Q: The target is the PTS lactose/cellobiose transporter subunit IIA from Bacillota.

Target sequence: MNEKDAEKAMELIYIAGNAKSIALQAIMLAEGGKIKEAREKYKESKEELHKAHEIQTGLLNREVNGETIEKTILLIHAQDHFMSASTVIELTERFIKIYENK

Starting nanobody, numbered sequentially along the chain: QVQLVESGGGLVQPGGSLRLSCVASGFTLSEYDMLVMGWFRQAPGKEREGLSLIIVNRGGITSYSDSVKGRFTISRDNAKNTVYLQMNSLKPEDTAVYYCVAYLFKNGKKTTYWGQGTQVTVSS

Here is the predicted structure of the unmutated complex.
């Protein structure tokens, strides 16, 4: 596995994990009635997820262009983290709306 | 100061085994959001290639390159702040300098530390 691909996988795990954490914090703020703060955290979570998405898109573009990317367990784990974060963030706005309408 | 010190390299016959050790110092595991350790190697005239990595403070996920899968095993001893690479069924193509690496993630930043390397030579 080349050094750059390993680093991209590790960065994807880390950044996606951060995005998910920020989104969960947004939900907790909304549970506490702090809707404006929750929406600010939600925006921050989307910005962090966008960084992770850029890494994932970069890997996909290389494979589409005919490069073979070694599919290690580290890379598979990174995709799991990205999808987990994306799912939580998709739900975060819905949770904020629920608490905002209380 | 973070330091990584490799040991266990040497000369071995094809089909033989070696166990590399990497002792880390200068940090504690709890200081970092994510910490990855592992092994790279570099043969003369080639780019450095990753062999095995382990995420040491998030459940111990291990990863191997296809070139060493089934022959090499990474492990760690938390009490000694040490990672190991057990290398079995060694081939002349495994001849290289083997480097320990640590990737330390905290507060949105990655810091990378490399050991000095240990020579492994597989020859008749």
């Amino acid at each position: 596995m080349n050094e750059k691909d390993a680093e991209k996988a590790m960065e994807l795990i880390y950044i996606a994990g951060n995005a998910k954490s920020i989104a969960l914090q947004a939900i907790m703020l909304a549970e506490g009635g702090k809707i404006k703060e929750a929406r600010e955290k939600y925006k921050e979570s989307k910005e962090e997820l966008h960084k992770a998405h850029e890494i994932q898109t970069g890997l996909l573009n290389r494979e589409v262009n005919g490069e073979t990317i070694e599919k290690t367990i580290l890379l598979i784990h990174a995709q799991d983290h990205f999808m987990s974060a994306s799912t939580v963030i998709e739900l975060t706005e819905r949770f904020i709306k629920i608490y905002e309408n209380k | 100061q973070v330091q990584l010190v490799e040991s266990g390299g040497g000369l071995v016959q094809p089909g033989g085994s070696l166990r590399l050790s990497c002792v880390a110092s200068g940090f504690t595991l709890s200081e970092y959001d994510m910490l990855v350790m592992g092994w790279f190697r570099q043969a003369p005239g080639k780019e450095r290639e990753g062999l095995s990595l382990i995420i040491v403070n998030r459940g111990g996920i291990t990863s191997y390159s296809d070139s060493v899968k089934g022959r090499f095993t990474i492990s760690r001893d938390n009490a000694k702040n040490t990672v190991y690479l057990q290398m079995n069924s060694l081939k002349p193509e495994d001849t290289a300098v083997y480097y320990c690496v640590a990737y330390l993630f905290k507060n949105g930043k990655k810091t990378t530390y490399w050991g000095q390397g240990t020579q492994v030579t597989v020859s008749s």

A: All structures and outcomes here come from computation rather than experiment.

Q: What happens in round 1, when the binder changes methionine 34 to phenylalanine in CDR1, plus tyrosine 103 to proline and lysine 110 to histidine in CDR3?

A: The variant ranks far lower, so the starting design remains the parent. In the parent, Met34 nestles against the target's Met10, Ile13 and Tyr14, Tyr103 lies against target Glu7 and Met10, and Lys110 forms salt bridges with target Glu7 and Glu11. The variant cannot be placed reliably. A rigid ring at 34, a constrained backbone at 103 or a lost charge at 110 could each be responsible.

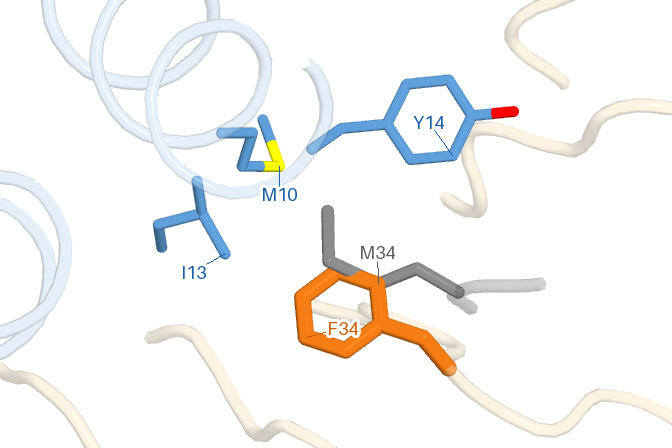
Methionine 34 to phenylalanine, overlaid on the parent's pose, with the old side chain gray, the new one orange and target Met10, Ile13 and Tyr14 blue. Only one of the repeated predictions is pictured each time, with dashes for its possible hydrogen bonds; some don't hold up in repeat predictions, and the text doesn't count them.

Q: Round 2 changes threonine 112 to lysine in CDR3. How does it fare?

A: It ranks higher and becomes the parent. Threonine has no lasting contact, whereas the long, positive lysine reaches the target's Glu3 and Glu7. The binder's Tyr103 also gains a hydrogen bond to target Glu7, although its Arg48 loses a salt bridge to target Glu3. Matching the charge of this acidic helix face probably explains the gain.

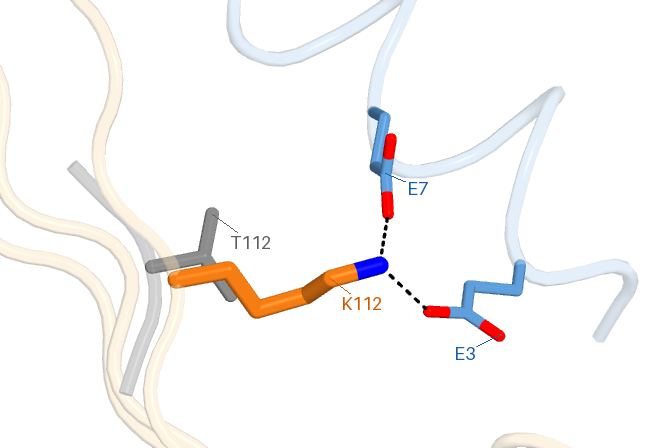
Threonine 112 to lysine, beside target Glu3 and Glu7.

Q: What about round 3, with isoleucine 55 to alanine and isoleucine 61 to leucine in CDR2, and leucine 104 to asparagine and lysine 106 to proline in CDR3?

A: It ranks much worse and is dropped. The parent's Ile61 rests on target His77, its Ile55 grazes target Ile13, Leu74 and His77, and its Lys106 skims target Tyr14. Binder Leu104 has no stable partner. With no dependable pose for the variant, the cause is unclear, though proline might distort CDR3.

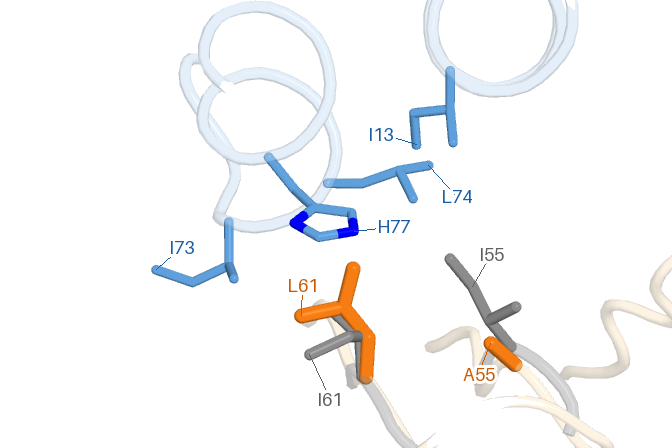
Isoleucine 61 to leucine and isoleucine 55 to alanine, overlaid on the parent's pose near target Ile13, Ile73, Leu74 and His77.

Q: Round 4 combines isoleucine 61 to threonine, phenylalanine 105 to tryptophan and lysine 106 to tyrosine. What follows?

A: The set is predicted to weaken binding greatly, and the parent stays. Each position keeps its target neighbours: His77 for 61, Met10, Glu11 and Tyr14 for 105, and a faint touch of Tyr14 for 106. However, binder Lys110 loses its salt bridge to target Glu11, and binder Tyr103 switches its hydrogen bond from target Glu7 to Glu3. Bulkier rings may unsettle CDR3, but no mutation is isolated.

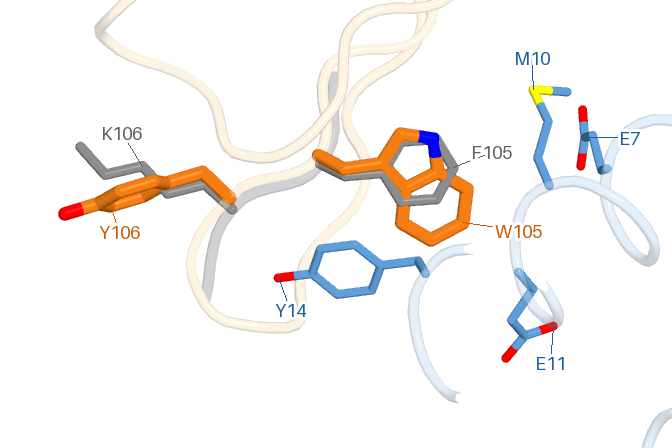
Phenylalanine 105 to tryptophan and lysine 106 to tyrosine, with target Glu7, Met10, Glu11 and Tyr14.

Q: And round 5, leucine 53 to valine in CDR2?

A: It ranks about the same, so leucine stays. The side chain trades the target's Met1 for its Leu74, and binder Arg48 regains the salt bridge to target Glu3. One hydrophobic contact seems to substitute for another.

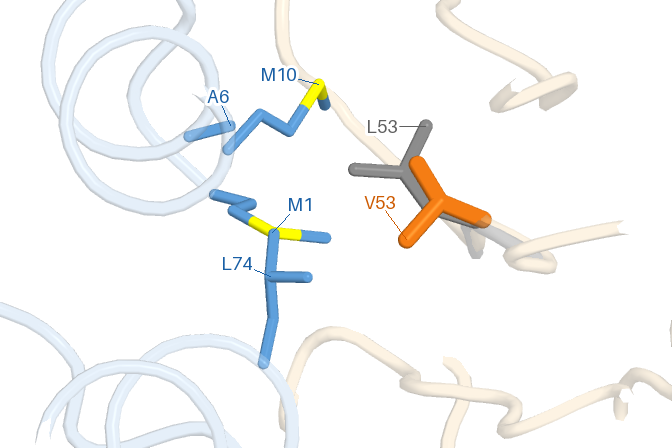
Leucine 53 to valine, among target Met1, Ala6, Met10 and Leu74.

Q: What does glycine 108 to serine, in CDR3, do in round 6?

A: The ranking is essentially unchanged, and serine is not kept. Both residues hydrogen-bond to target Tyr14 through the backbone, an interaction that needs no particular side chain.

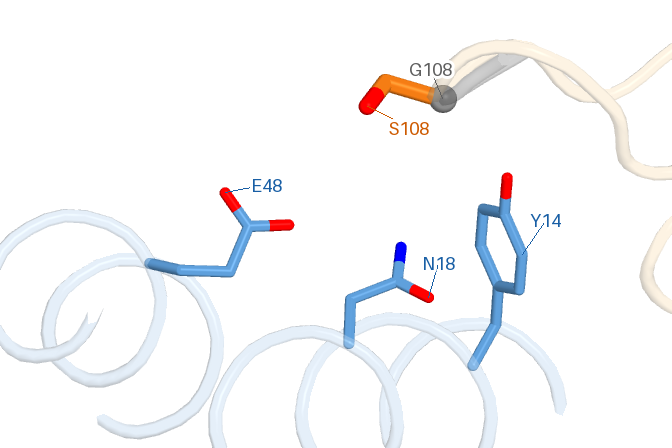
Glycine 108 to serine, near target Tyr14, Asn18 and Glu48.

Q: Round 7 brings leucine 35 to valine in CDR1, tyrosine 103 to tryptophan and glycine 108 to arginine. Where does it land?

A: It ranks better, and all three carry forward. Trp103 keeps the hydrogen bond to target Glu7 and the packing against target Glu7 and Met10. Arg108 keeps the backbone bond to target Tyr14, and position 35 still has no regular contact. A broader ring or extra positive charge near an acidic surface may help, but the unchanged partners do not explain the gain.

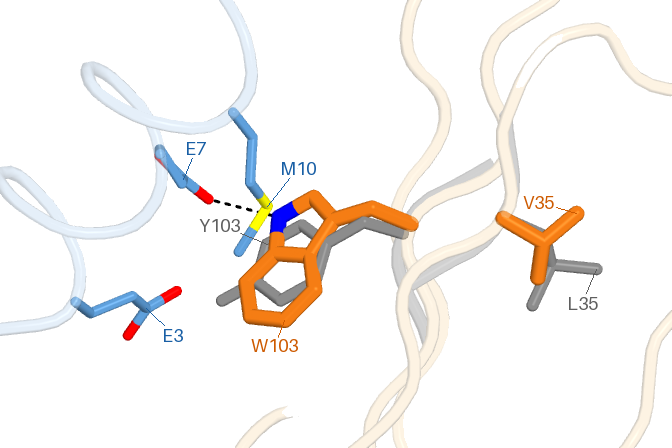
Tyrosine 103 to tryptophan and leucine 35 to valine, with target Glu3, Glu7 and Met10.

Q: How about round 8: methionine 34 to valine, lysine 106 to leucine and lysine 112 to tyrosine?

A: This ranks far below the parent and is discarded. No trustworthy pose emerges, so only the old contacts offer clues. Valine may be too short to span the target's Met10, Ile13 and Tyr14 as methionine does, and tyrosine cannot replace the salt bridges from Lys112 to target Glu3 and Glu7. Binder Lys106 has little contact to lose.

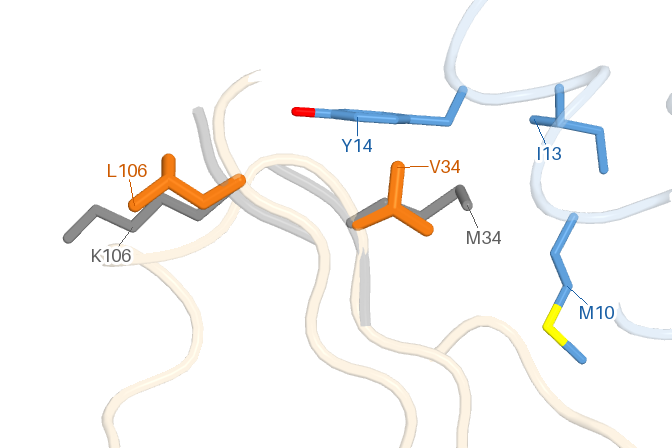
Methionine 34 to valine and lysine 106 to leucine, overlaid on the parent's pose by target Met10, Ile13 and Tyr14.

Q: Round 9 takes valine 35 to leucine, arginine 108 to glycine, lysine 110 to arginine and lysine 112 to threonine. What is the result?

A: Predicted binding weakens sharply, so the parent holds. Arg110 preserves the salt bridges to target Glu7 and Glu11, Gly108 preserves the backbone bond to target Tyr14, and position 35 stays unengaged. The visible loss is at 112, where threonine gives up target Glu3 and Glu7. That agrees with round 2, though the other mutations may add to the drop.

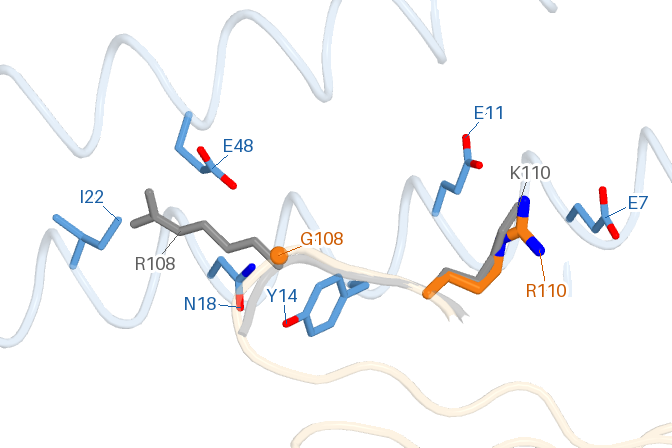
Arginine 108 to glycine and lysine 110 to arginine, with target Glu7, Glu11, Tyr14, Asn18, Ile22 and Glu48.

Q: What comes of leucine 53 to aspartate in round 10?

A: It ranks lower and is set aside. Leucine lies against target Met1, but with aspartate the binder adopts a different pose, in which the new side chain hydrogen-bonds to the target's His53 and Thr57 and presses against the latter. A charge is probably unwelcome in the hydrophobic spot that accepts leucine or valine.

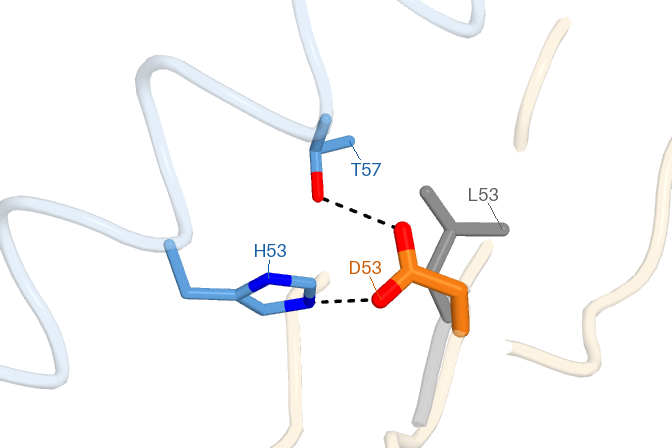
Leucine 53 to aspartate, with the parent overlaid on the new pose beside target His53 and Thr57.

Q: Round 11 switches arginine 58 to glutamate in CDR2. What is the effect?

A: It ranks roughly level with the parent and is not adopted. Arginine only brushes the target's Ile13, Tyr14 and His81, while glutamate hydrogen-bonds to target His77 and His81 and leans on the former. Binder Ser65, however, loses contact with target Met1. That loss, or the cost of stripping water from a carboxylate, may offset the new bonds.

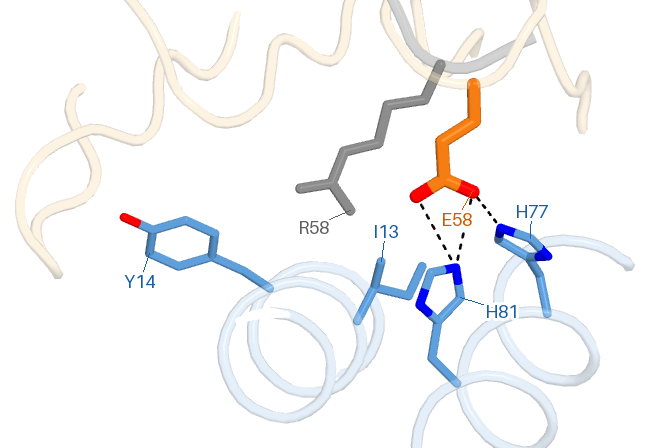
Arginine 58 to glutamate, near target Ile13, Tyr14, His77 and His81.

Q: And lysine 106 to glutamate in round 12?

A: The ranking hardly moves, and lysine stays. Either residue only skims target Tyr14, so charge at this peripheral position seems to matter little.

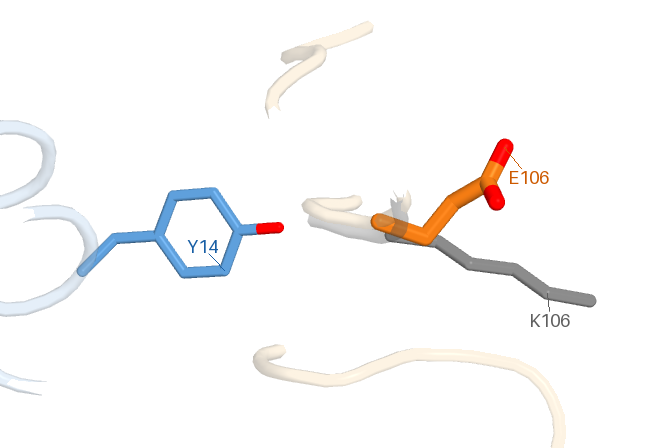
Lysine 106 to glutamate, beside target Tyr14.

Q: Round 13 joins leucine 29 to valine, arginine 58 to glutamate, isoleucine 61 to leucine and threonine 111 to tyrosine. How do they do?

A: Together they are predicted to strengthen binding, giving a new parent. Glu58 again bonds to target His77 and His81, and Leu61 reaches target Ile73 as well as His77. In the binder's framework, Ser63 gains a hydrogen bond to the backbone of target Ile73, and Ser65 gains one to target Glu70. Positions 29 in CDR1 and 111 in CDR3 make no persistent contact before or after. Since Glu58 alone is neutral, the gain seems to need other members of the set, perhaps through a closer fit around CDR2.

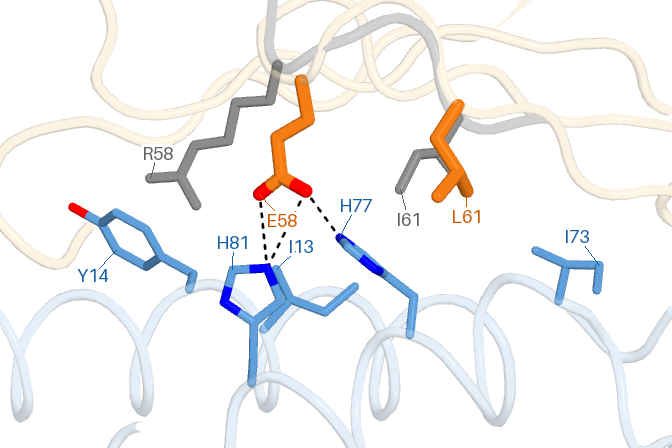
Arginine 58 to glutamate and isoleucine 61 to leucine, with target Ile13, Tyr14, Ile73, His77 and His81.

Q: What does round 14 show for phenylalanine 105 to leucine?

A: It ranks worse, so phenylalanine is retained. The ring covers the target's Met10, Glu11 and Tyr14, of which leucine keeps only Tyr14. Binder Leu53 also loses target Met10, and binder Ser65 loses its bond to target Glu70. Being hydrophobic is apparently not enough here without the ring's reach and flat face.

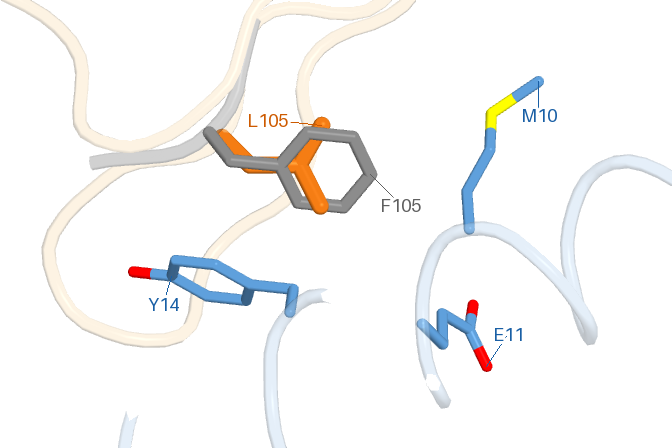
Phenylalanine 105 to leucine, with target Met10, Glu11 and Tyr14.

Q: Round 15 tries leucine 53 to valine on the current parent. How does it compare?

A: Again the two rank about equally, and leucine remains. Valine exchanges the target's Met1 and Met10 for its Leu74, which suggests some freedom of shape among nonpolar side chains here.

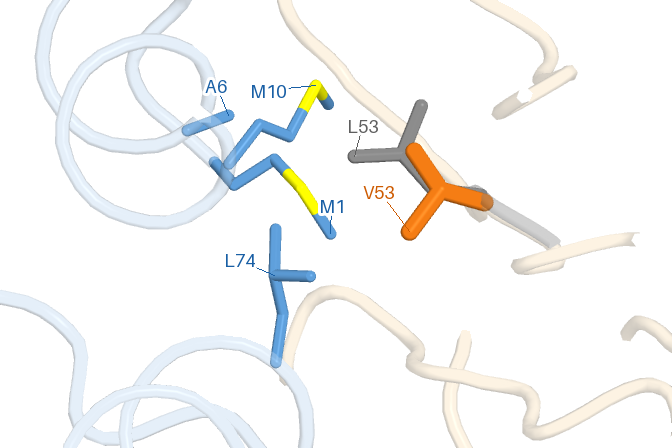
Leucine 53 to valine, near target Met1, Ala6, Met10 and Leu74.

Q: Round 16 has aspartate 33 to isoleucine in CDR1, glutamate 58 to leucine, phenylalanine 105 to arginine and arginine 108 to tyrosine. What happens?

A: The design ranks much lower, and none is kept. Ile33 still touches target Tyr14 but loses the hydrogen bond. Leu58 gives up both target histidines and merely grazes target Ile13, while Arg105 only brushes target Glu7, Met10 and Glu11. Tyr108 keeps the backbone bond to target Tyr14, adds packing there, and replaces a salt bridge that Arg108 now makes to target Glu48 with hydrogen bonds to target Asn18 and Glu48. The binder's Met34, Leu53 and Ser63 also lose contacts, so scattered losses appear to outweigh any local gain.

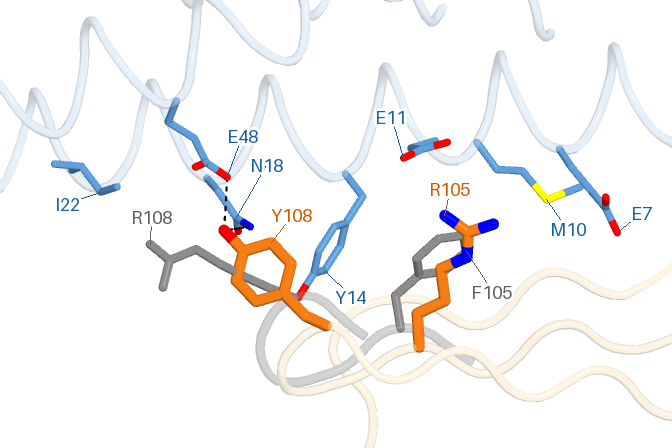
Arginine 108 to tyrosine and phenylalanine 105 to arginine, with target Glu7, Met10, Glu11, Tyr14, Asn18, Ile22 and Glu48.

Q: What of round 17: glutamate 58 to arginine, tryptophan 103 to tyrosine, lysine 106 to proline and lysine 112 to threonine?

A: It ranks far worse, leaving the parent in place. Its pose is too uncertain to read. The mutations remove the carboxylate that binds target His77 and His81, shrink the ring over target Glu7 and Met10, and take away the lysine that pairs with target Glu3 and Glu7. Proline at 106, also present in round 3, may misshape the loop, but it is not tested alone.

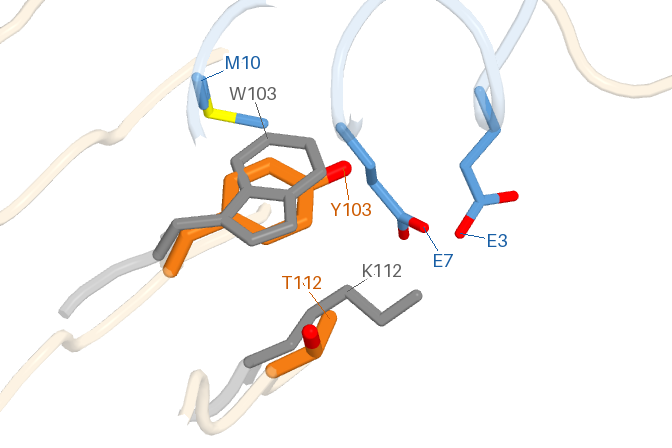
Tryptophan 103 to tyrosine and lysine 112 to threonine, overlaid on the parent's pose by target Glu3, Glu7 and Met10.

Q: Round 18 changes leucine 61 to tyrosine, phenylalanine 105 to leucine, lysine 109 to glutamine and lysine 110 to arginine. How does that rank?

A: Far lower, so the parent stands. The prediction settles on no clear arrangement. Leu105 is already unfavorable alone, and tyrosine may be too bulky where Leu61 meets target Ile73 and His77. In CDR3, Lys109 has no stable contact to lose, and Arg110 keeps its salt bridges in round 9, but neither mutation can be cleared.

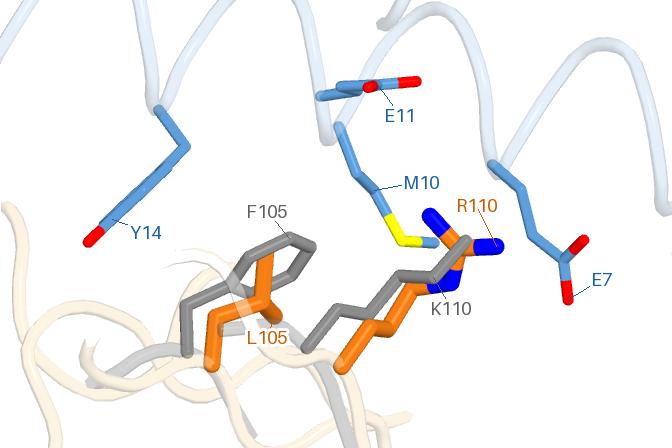
Lysine 110 to arginine and phenylalanine 105 to leucine, overlaid on the parent's pose by target Glu7, Met10, Glu11 and Tyr14.

Q: Which design ranks best overall?

A: The one from round 13, which ranks far above the start and has a confidently predicted interface. It carries Lys112 from round 2, Val35, Trp103 and Arg108 from round 7, and Val29, Glu58, Leu61 and Tyr111 from round 13.

Its sequence: QVQLVESGGGLVQPGGSLRLSCVASGFTVSEYDMVVMGWFRQAPGKEREGLSLIIVNEGGLTSYSDSVKGRFTISRDNAKNTVYLQMNSLKPEDTAVYYCVAWLFKNRKKYKYWGQGTQVTVSS

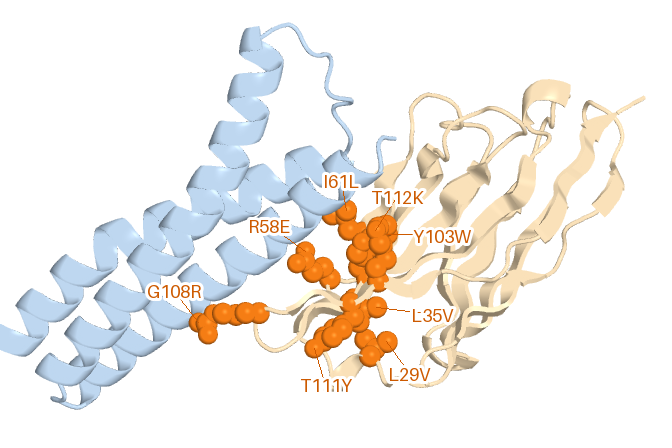
The whole final complex, with the target pale blue, the binder pale orange and side chains that differ from the start as orange spheres.

Q: What does this target want from a binder?

A: The predictions favor positive side chains facing the target's glutamates: Lys112 for Glu3 and Glu7, Lys110 for Glu7 and Glu11, Arg48 for Glu3, and Arg108 for Glu48. Of these, only Lys112 shows a benefit in isolation. Around the target's Met10 and Tyr14, they favor hydrophobic cover from binder Met34, Trp103 and especially Phe105, with hydrogen bonds to that tyrosine from Asp33 and the CDR3 backbone.

Along the target's stretch from Glu70 to His81, the best design offers an aliphatic Leu61 and hydrogen bonds from Glu58, Ser63 and Ser65, supported only as a group. Binder position 53 accepts leucine or valine, and 106 accepts either charge.

The predictions disfavor aspartate at 53 and leucine at 105. Less certainly, because the mutations come in combinations, they also argue against replacing Met34, removing Lys112 or putting proline into CDR3.